# Tuning a nanobody against a DUF951 protein

The target is a small bacterial DUF951 domain-containing protein. The site spans loops bearing histidine, proline and cysteine, neighbouring strands with hydrophobic side chains, and a charged helical stretch.

Target sequence: MADKEFALNDIVEMKKPHPCGENRWKIIRMGMDIRIKCQGCDHSVMIPRREFTKKLKKVLEKAE

Starting nanobody: EVQLQESGGGLVQAGGSLRLSCAASGSLPSIYVVGWYRQAPGKQREVVAVIHSDGSTWYVDSVKGRFTISRDNAKNTVYLQMNSLKPEDTAVYYCNVFDLRIQEDVEWGKGTLVTVSS

Predicted structure:
């Protein structure tokens, strides 16, 4: 039962990078859905929380 | 299930142009990102350009100003216009569809060969 702690404005790494090759994503919305923004191309996507936690590899930088 | 077919590859002299097409057999939902990749002999496949459903694009630095990715939603087709070609652009070019919501590749094309002679 390890809980990967993530919060608004954290930079995270996902199991697969964005097609542009970048794998640093900023969490810009929290809730039942998580919105992440690719730091390479600025495109964002809203992912259901369950899917986000399944595909999250690690938290790279904590905002606080 | 979407299927992808590339076309437009061939042999061209340095400085020339080619236009690649990636035709999808089905609709491309807005959550899909379409990309062009290339693989030269003995090298890893590398991303060249991507286009999102909103029309925003991204290019690897080595092709900026020379290549343009575009899409025609009515034809379910994505294009790569390649200008000012160099021998280093020689590779098999693949199109790819990635699903941003589930963070997975949906499909890869079979590839089209581009050869740029000096």
């Amino acid at each position: 039962m390890a809980d990967k702690e993530f919060a608004l404005n954290d930079i995270v790494e996902m199991k697969k990078p964005h097609p542009c090759g970048e794998n640093r994503w900023k969490i810009i919305r929290m809730g039942m859905d998580i919105r992440i923004k690719c730091q390479g191309c600025d495109h964002s996507v809203m992912i259901p929380r369950r899917e986000f936690t399944k595909k999250l590899k690690k938290v790279l930088e904590k905002a606080e | 299930e979407v299927q992808l077919q590339e076309s437009g590859g061939g042999l061209v002299q340095a400085g020339g142009s080619l236009r690649l097409s990636c035709a999808a057999s089905g609709s491309l939902p807005s959550i899909y990102v379409v990309g062009w990749y290339r693989q030269a002999p003995g090298k890893q496949r590398e991303v060249v350009a991507v286009i999102h459903s909103d029309g925003s694009t991204w290019y690897v630095d080595s092709v900026k100003g020379r290549f343009t990715i575009s899409r025609d939603n009515a034809k379910n087709t994505v294009y790569l216009q390649m200008n000012s070609l160099k021998p280093e652009d020689t590779a098999v070019y693949y199109c790819n569809v990635f699903d941003l919501r589930i963070q997975e590749d949906v499909e890869w094309g079979k590839g089209t060969l581009v050869t740029v002679s000096s």

All structures and outcomes here are computed predictions, plausible but untested by experiment. Numbering runs sequentially along each chain and follows no antibody scheme. Each step alters the template, meaning the best design so far, and is compared with it.

## 1. What does D105V do in the nanobody's CDR3?

It gives a far better predicted binder, which becomes the template. D105 forms a salt bridge with target K16, whereas valine has no lasting partner. Elsewhere, binder D54 gains a hydrogen bond to target H43, binder R101 gains one to the backbone of target M46, and binder E104 settles against target K55. Since E104 already pairs with K16, a second acid may be unnecessary.

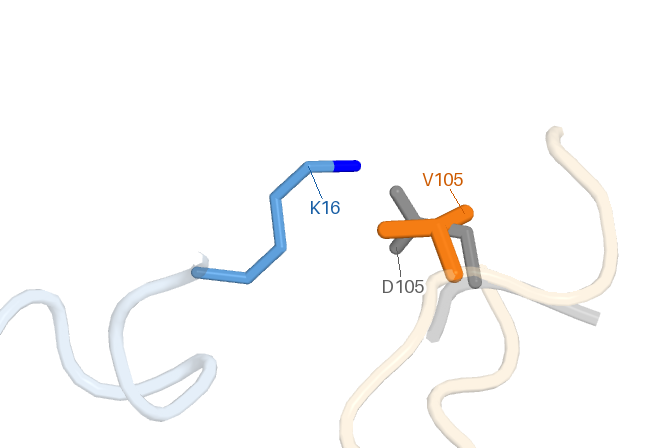
D105V near target K16, with the old side chain gray, the new one orange and the target blue. Here and below, any dashes link polar atoms that lie close in one sampled model; some don't hold up in repeat predictions, and the text doesn't count them.

## 2. How does I31E fare in CDR1?

The variant is a far poorer predicted binder. Isoleucine grazes target V45, while glutamate finds no stable contact. Binder V47 also leaves target C20, and binder D54 loses its bond to target H43, suggesting a shift beyond CDR1.

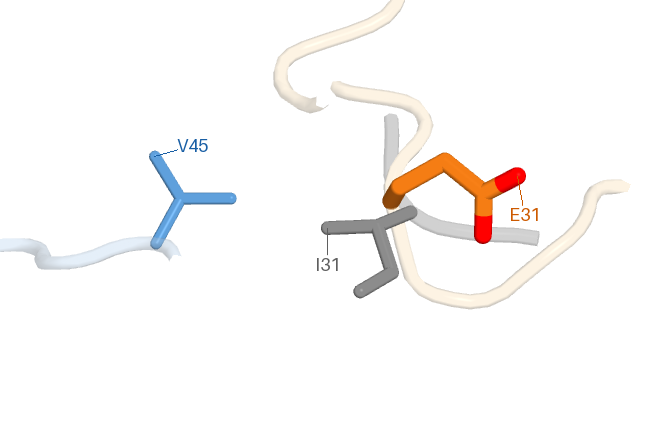
I31E beside target V45.

## 3. What if I102Y puts a ring into CDR3?

A far poorer predicted binder results. Tyrosine keeps isoleucine's contact with target E51 and its backbone hydrogen bond to target K55. However, binder R101 loses its bond to target M46, and binder E104 loses its salt bridge to target K16 and its packing against K55. The larger ring may displace the loop.

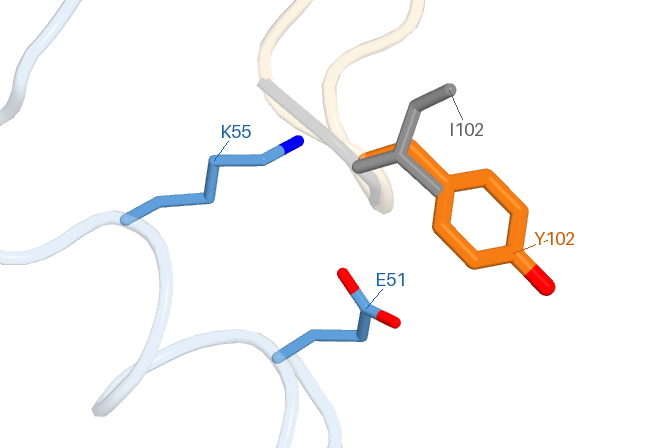
I102Y with target E51 and K55.

## 4. What comes of Q103I, next along CDR3?

This is a better predicted binder and the new template. Isoleucine keeps glutamine's contacts with target M14, I47 and K55 and adds K16, though binder E104 no longer rests against K55. A nonpolar side chain probably suits this patch, where even the lysines offer hydrocarbon stems.

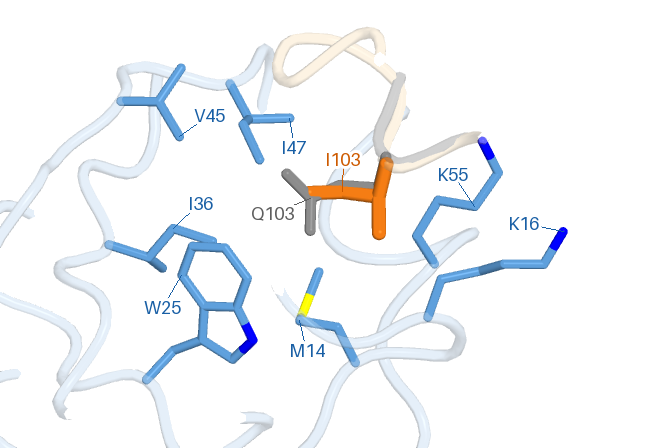
Q103I among target M14, K16, W25, I47 and K55.

## 5. Does the extra carbon of V33I matter in CDR1?

It does, making a far poorer predicted binder. Valine sits against target P19, but with isoleucine the nanobody cannot be placed reliably. Space beside the proline may be tight.

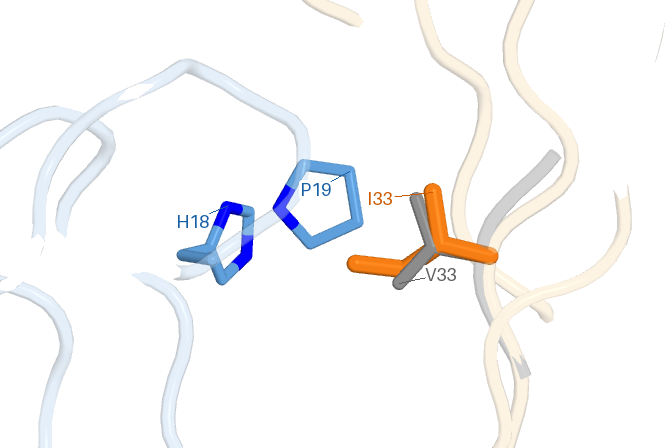
V33I near target H18 and P19.

## 6. What happens when F98S shrinks a CDR3 side chain?

The design becomes a far poorer predicted binder. Phenylalanine lies against target K16 and P19, while serine only brushes P19. Hydrogen bonds to target H43 and M46 disappear, as does binder I103's contact with target K55, so the ring may brace the wider interface.

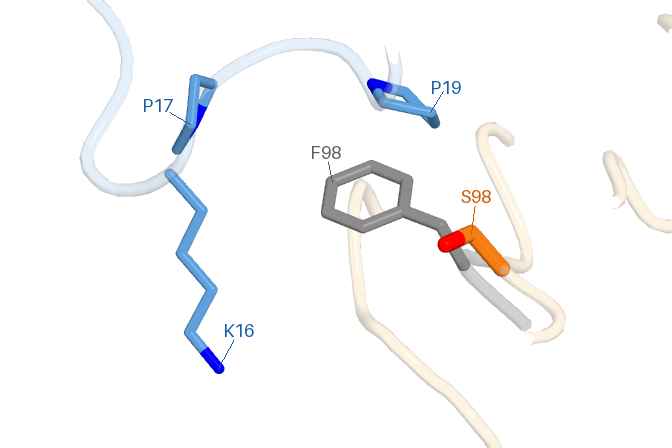
F98S beside target K16, P17 and P19.

## 7. How does CDR3 respond to I103G?

This substitution yields a far poorer predicted binder. Isoleucine touches target M14, K16, I47 and K55, whereas the glycine variant has no dependable modelled position. Removing the side chain probably uncovers that patch and loosens the loop.

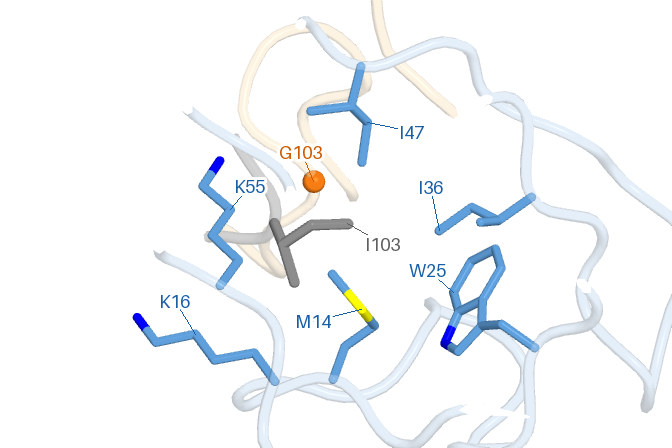
I103G amid target M14, K16, W25, I47 and K55.

## 8. What do D54S and S56K do together in CDR2?

They make a far poorer predicted binder. In the template, D54 hydrogen-bonds to target H43 and S56 lightly touches it. The variant's placement is too uncertain to read contacts from, and neither substitution can be blamed alone.

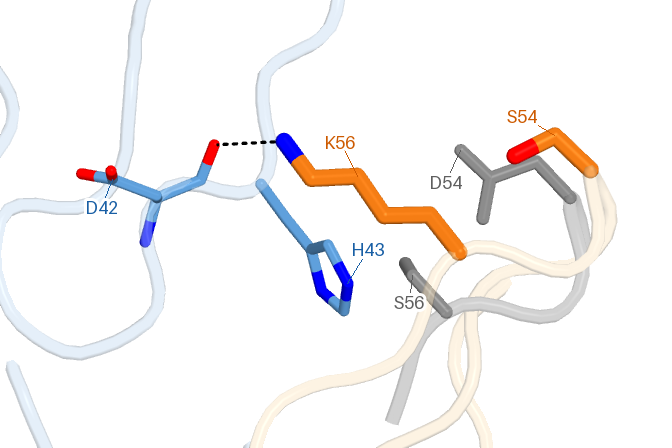
D54S and S56K near target D42 and H43.

## 9. What if I31E in CDR1 comes with G55D in CDR2?

The pair gives a better predicted binder, and both enter the template. Binder position 31 rests against target V45 before and after, while position 55 has no steady partner either way. The hydrogen bond to target H43 passes from binder D54 to S56.

I31E alone fares badly in step 2, so G55D may help by reshaping CDR2. The template has also acquired Q103I since then, however, which leaves the credit unassigned.

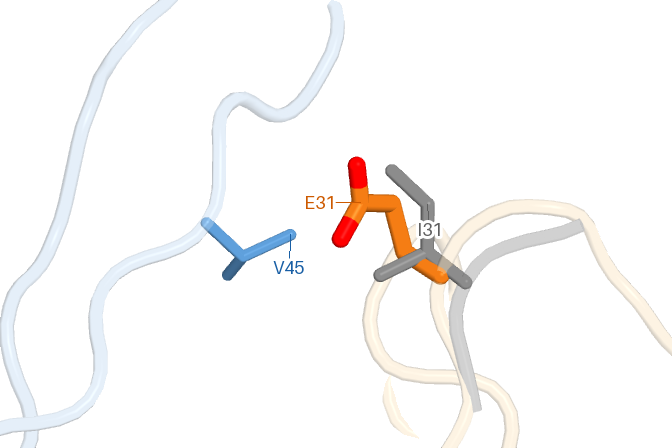
I31E shown with target V45.

## 10. How do H52F in CDR2 and I103F in CDR3 combine?

The outcome is a far poorer predicted binder. Binder F52 still touches target H18 and H43 but cannot make histidine's hydrogen bond to H18. Binder F103 meets the same target residues as isoleucine, which now include W25. Binder E31, S56 and F98 lose their links to target V45, H43 and K16, respectively. Either the missing bond or the added bulk could be responsible.

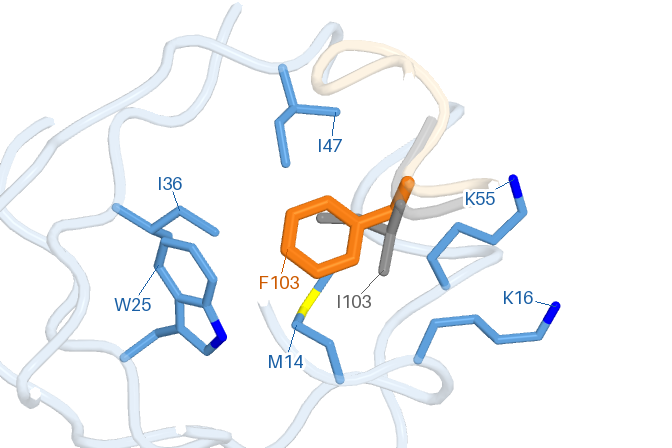
I103F among target M14, K16, W25, I47 and K55.

## 11. What about F98M, which keeps this CDR3 position hydrophobic?

It is a far poorer predicted binder. Methionine retains target P19 but not K16, while binder E31 leaves target V45 and binder I103 leaves target K55. A flexible chain seems unable to replace the broad, flat ring.

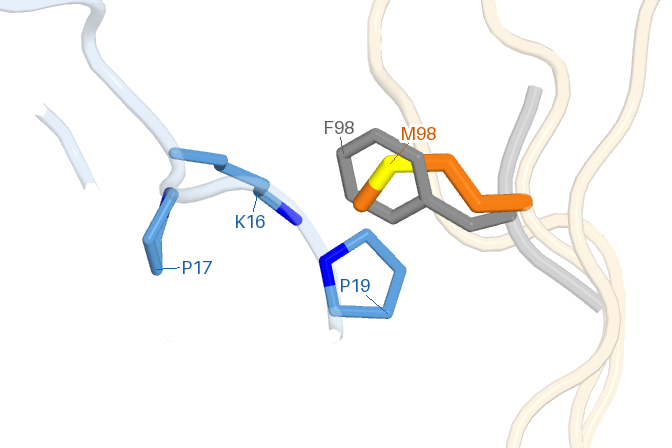
F98M with target K16, P17 and P19.

## 12. Where does I103S in CDR3 lead?

It leads to a far poorer predicted binder. Of isoleucine's target partners, M14, K16, W25, I47 and K55, serine keeps only K55. It is probably too short and polar to cover the patch.

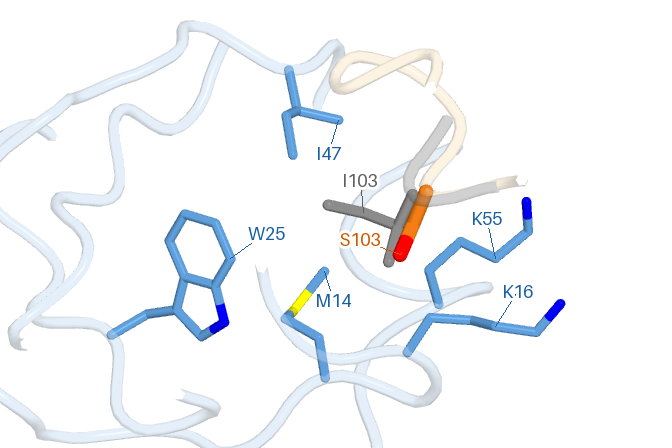
I103S facing target M14, K16, W25, I47 and K55.

## 13. What follows when H52K adds a charge to CDR2?

The nanobody is a far poorer predicted binder. Histidine nestles against target H18 and H43 and hydrogen-bonds to H18, but lysine leaves no trustworthy pose. A long, charged chain may be a poor match for a space that holds a compact polar ring.

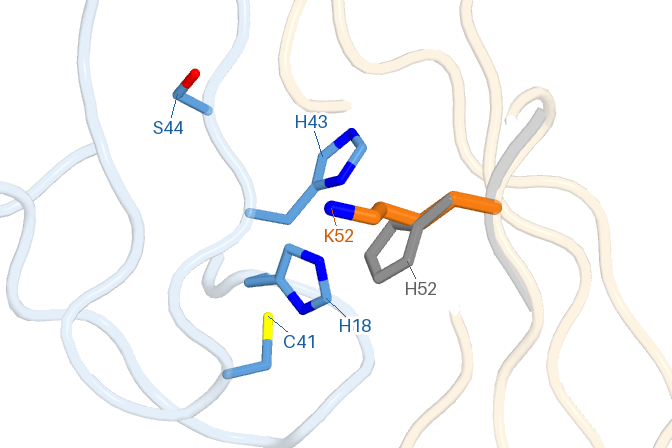
H52K, overlaid on the template's pose, near target H18, C41 and H43.

## 14. How do E31M in CDR1 and E104D in CDR3 turn out?

Together they produce a far poorer predicted binder. Methionine keeps the contact with target V45. Aspartate keeps the salt bridge to target K16 but lacks glutamate's packing against it, and the bond to target H43 reverts from binder S56 to D54. The shorter acid may matter, though this step does not isolate it.

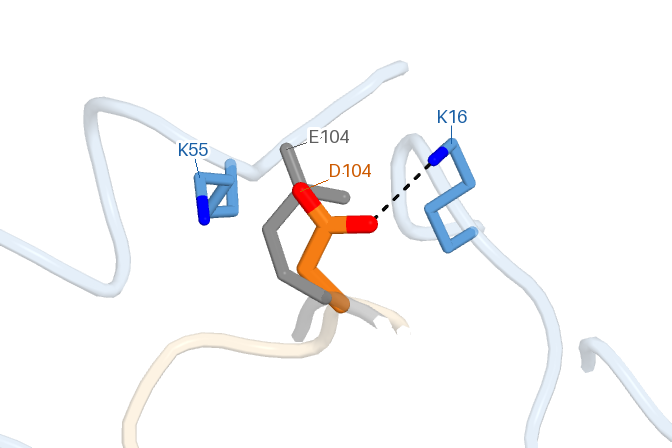
E104D with target K16 and K55.

## 15. What does L100I, a swap of isomers, do in CDR3?

It makes a far poorer predicted binder. Both side chains lean on target V45. Binder Y37 gains a hydrogen bond to the backbone of target P19, but binder E31 loses V45 and binder S56 loses its bond to target H43. Branching nearer the backbone may shift the fit, although the contacts hardly explain so large a drop.

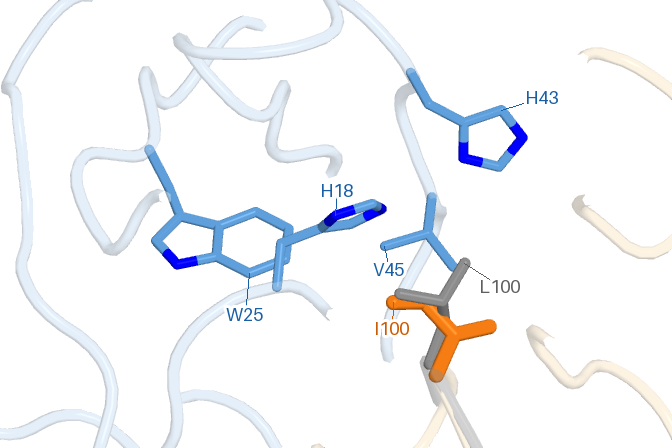
L100I near target H18, W25, H43 and V45.

## 16. What results from W58V in CDR2 with R101L in CDR3?

This variant is a poorer predicted binder. Valine keeps tryptophan's contacts with target C20 and C41. Leucine gives up arginine's bond to target M46 and contact with P48, merely skimming nearby residues. Binder V47 also leaves C20, and binder S56 loses its bond to target H43. The two substitutions' effects cannot be separated.

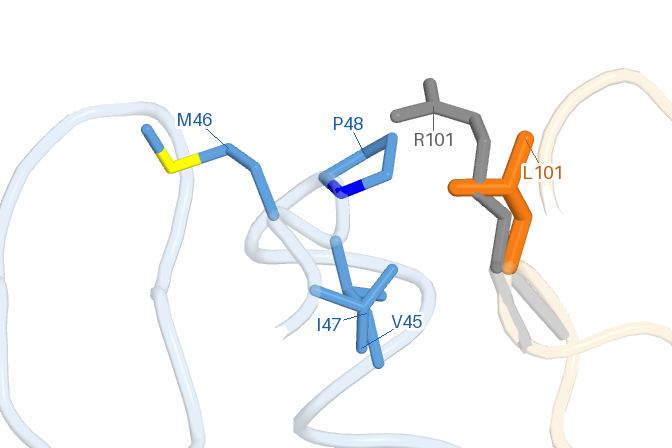
R101L alongside target V45, M46, I47 and P48.

## 17. And what of E31P in CDR1 with I102V in CDR3?

The combination is a far poorer predicted binder. Proline has only a faint contact with target V45, where glutamate rests fully. Valine preserves isoleucine's links to target E51 and K55, but binder R101 loses its bond to target M46. A stiffer CDR1 or a shifted CDR3 could each contribute.

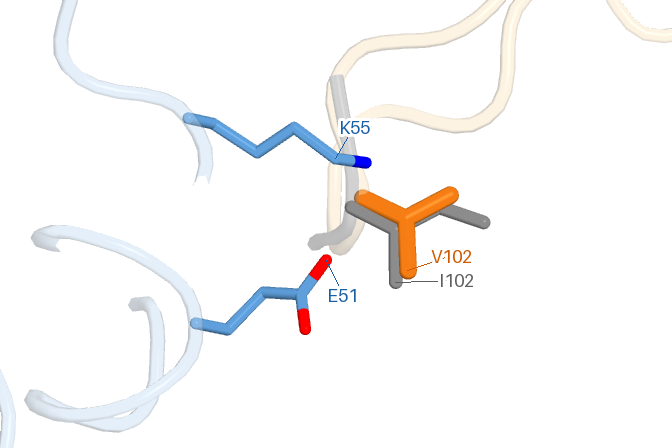
I102V beside target E51 and K55.

## 18. What if F98E places an acid in CDR3?

The result is a far poorer predicted binder. Phenylalanine covers target K16 and P19, while the glutamate variant cannot be positioned with confidence. Despite the nearby lysine, this spot appears to need a ring's surface more than an opposite charge.

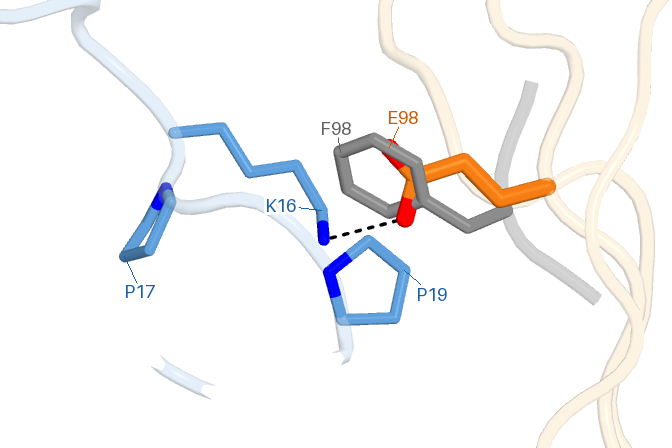
F98E near target K16, P17 and P19.

## The final design and what the target wants

The best design comes from step 9. It carries I31E, G55D, Q103I and D105V, and is a far better predicted binder than the start, with a confidently modelled interface.

Final nanobody: EVQLQESGGGLVQAGGSLRLSCAASGSLPSEYVVGWYRQAPGKQREVVAVIHSDDSTWYVDSVKGRFTISRDNAKNTVYLQMNSLKPEDTAVYYCNVFDLRIIEVVEWGKGTLVTVSS

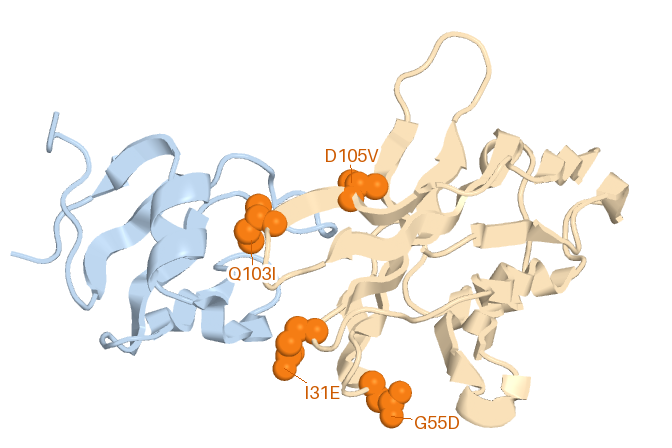
The final complex, with the target pale blue, the binder pale orange and side chains that differ from the start as orange spheres.

The predictions favor a largely hydrophobic CDR3: aromatic F98 over target K16 and P19, L100 against target V45, I102 beside the target's helix, and I103 on the patch around target M14, W25 and I47. Polar links accompany these, from binder R101 to the backbone of target M46 and from binder E104 to target K16. Valine is preferred to a second acid at binder position 105.

Against the target's loops, the favored design offers compact V33, a hydrogen-bonding ring in H52, a hydroxyl in S56, and nonpolar surface from V47, V50 and W58. Binder E31 and D55 are supported only as a pair.

In the binder, the predictions argue against removing the ring at 98, shrinking 103, placing lysine at 52 or tyrosine at 102, and assuming that swaps as modest as V33I or L100I are harmless.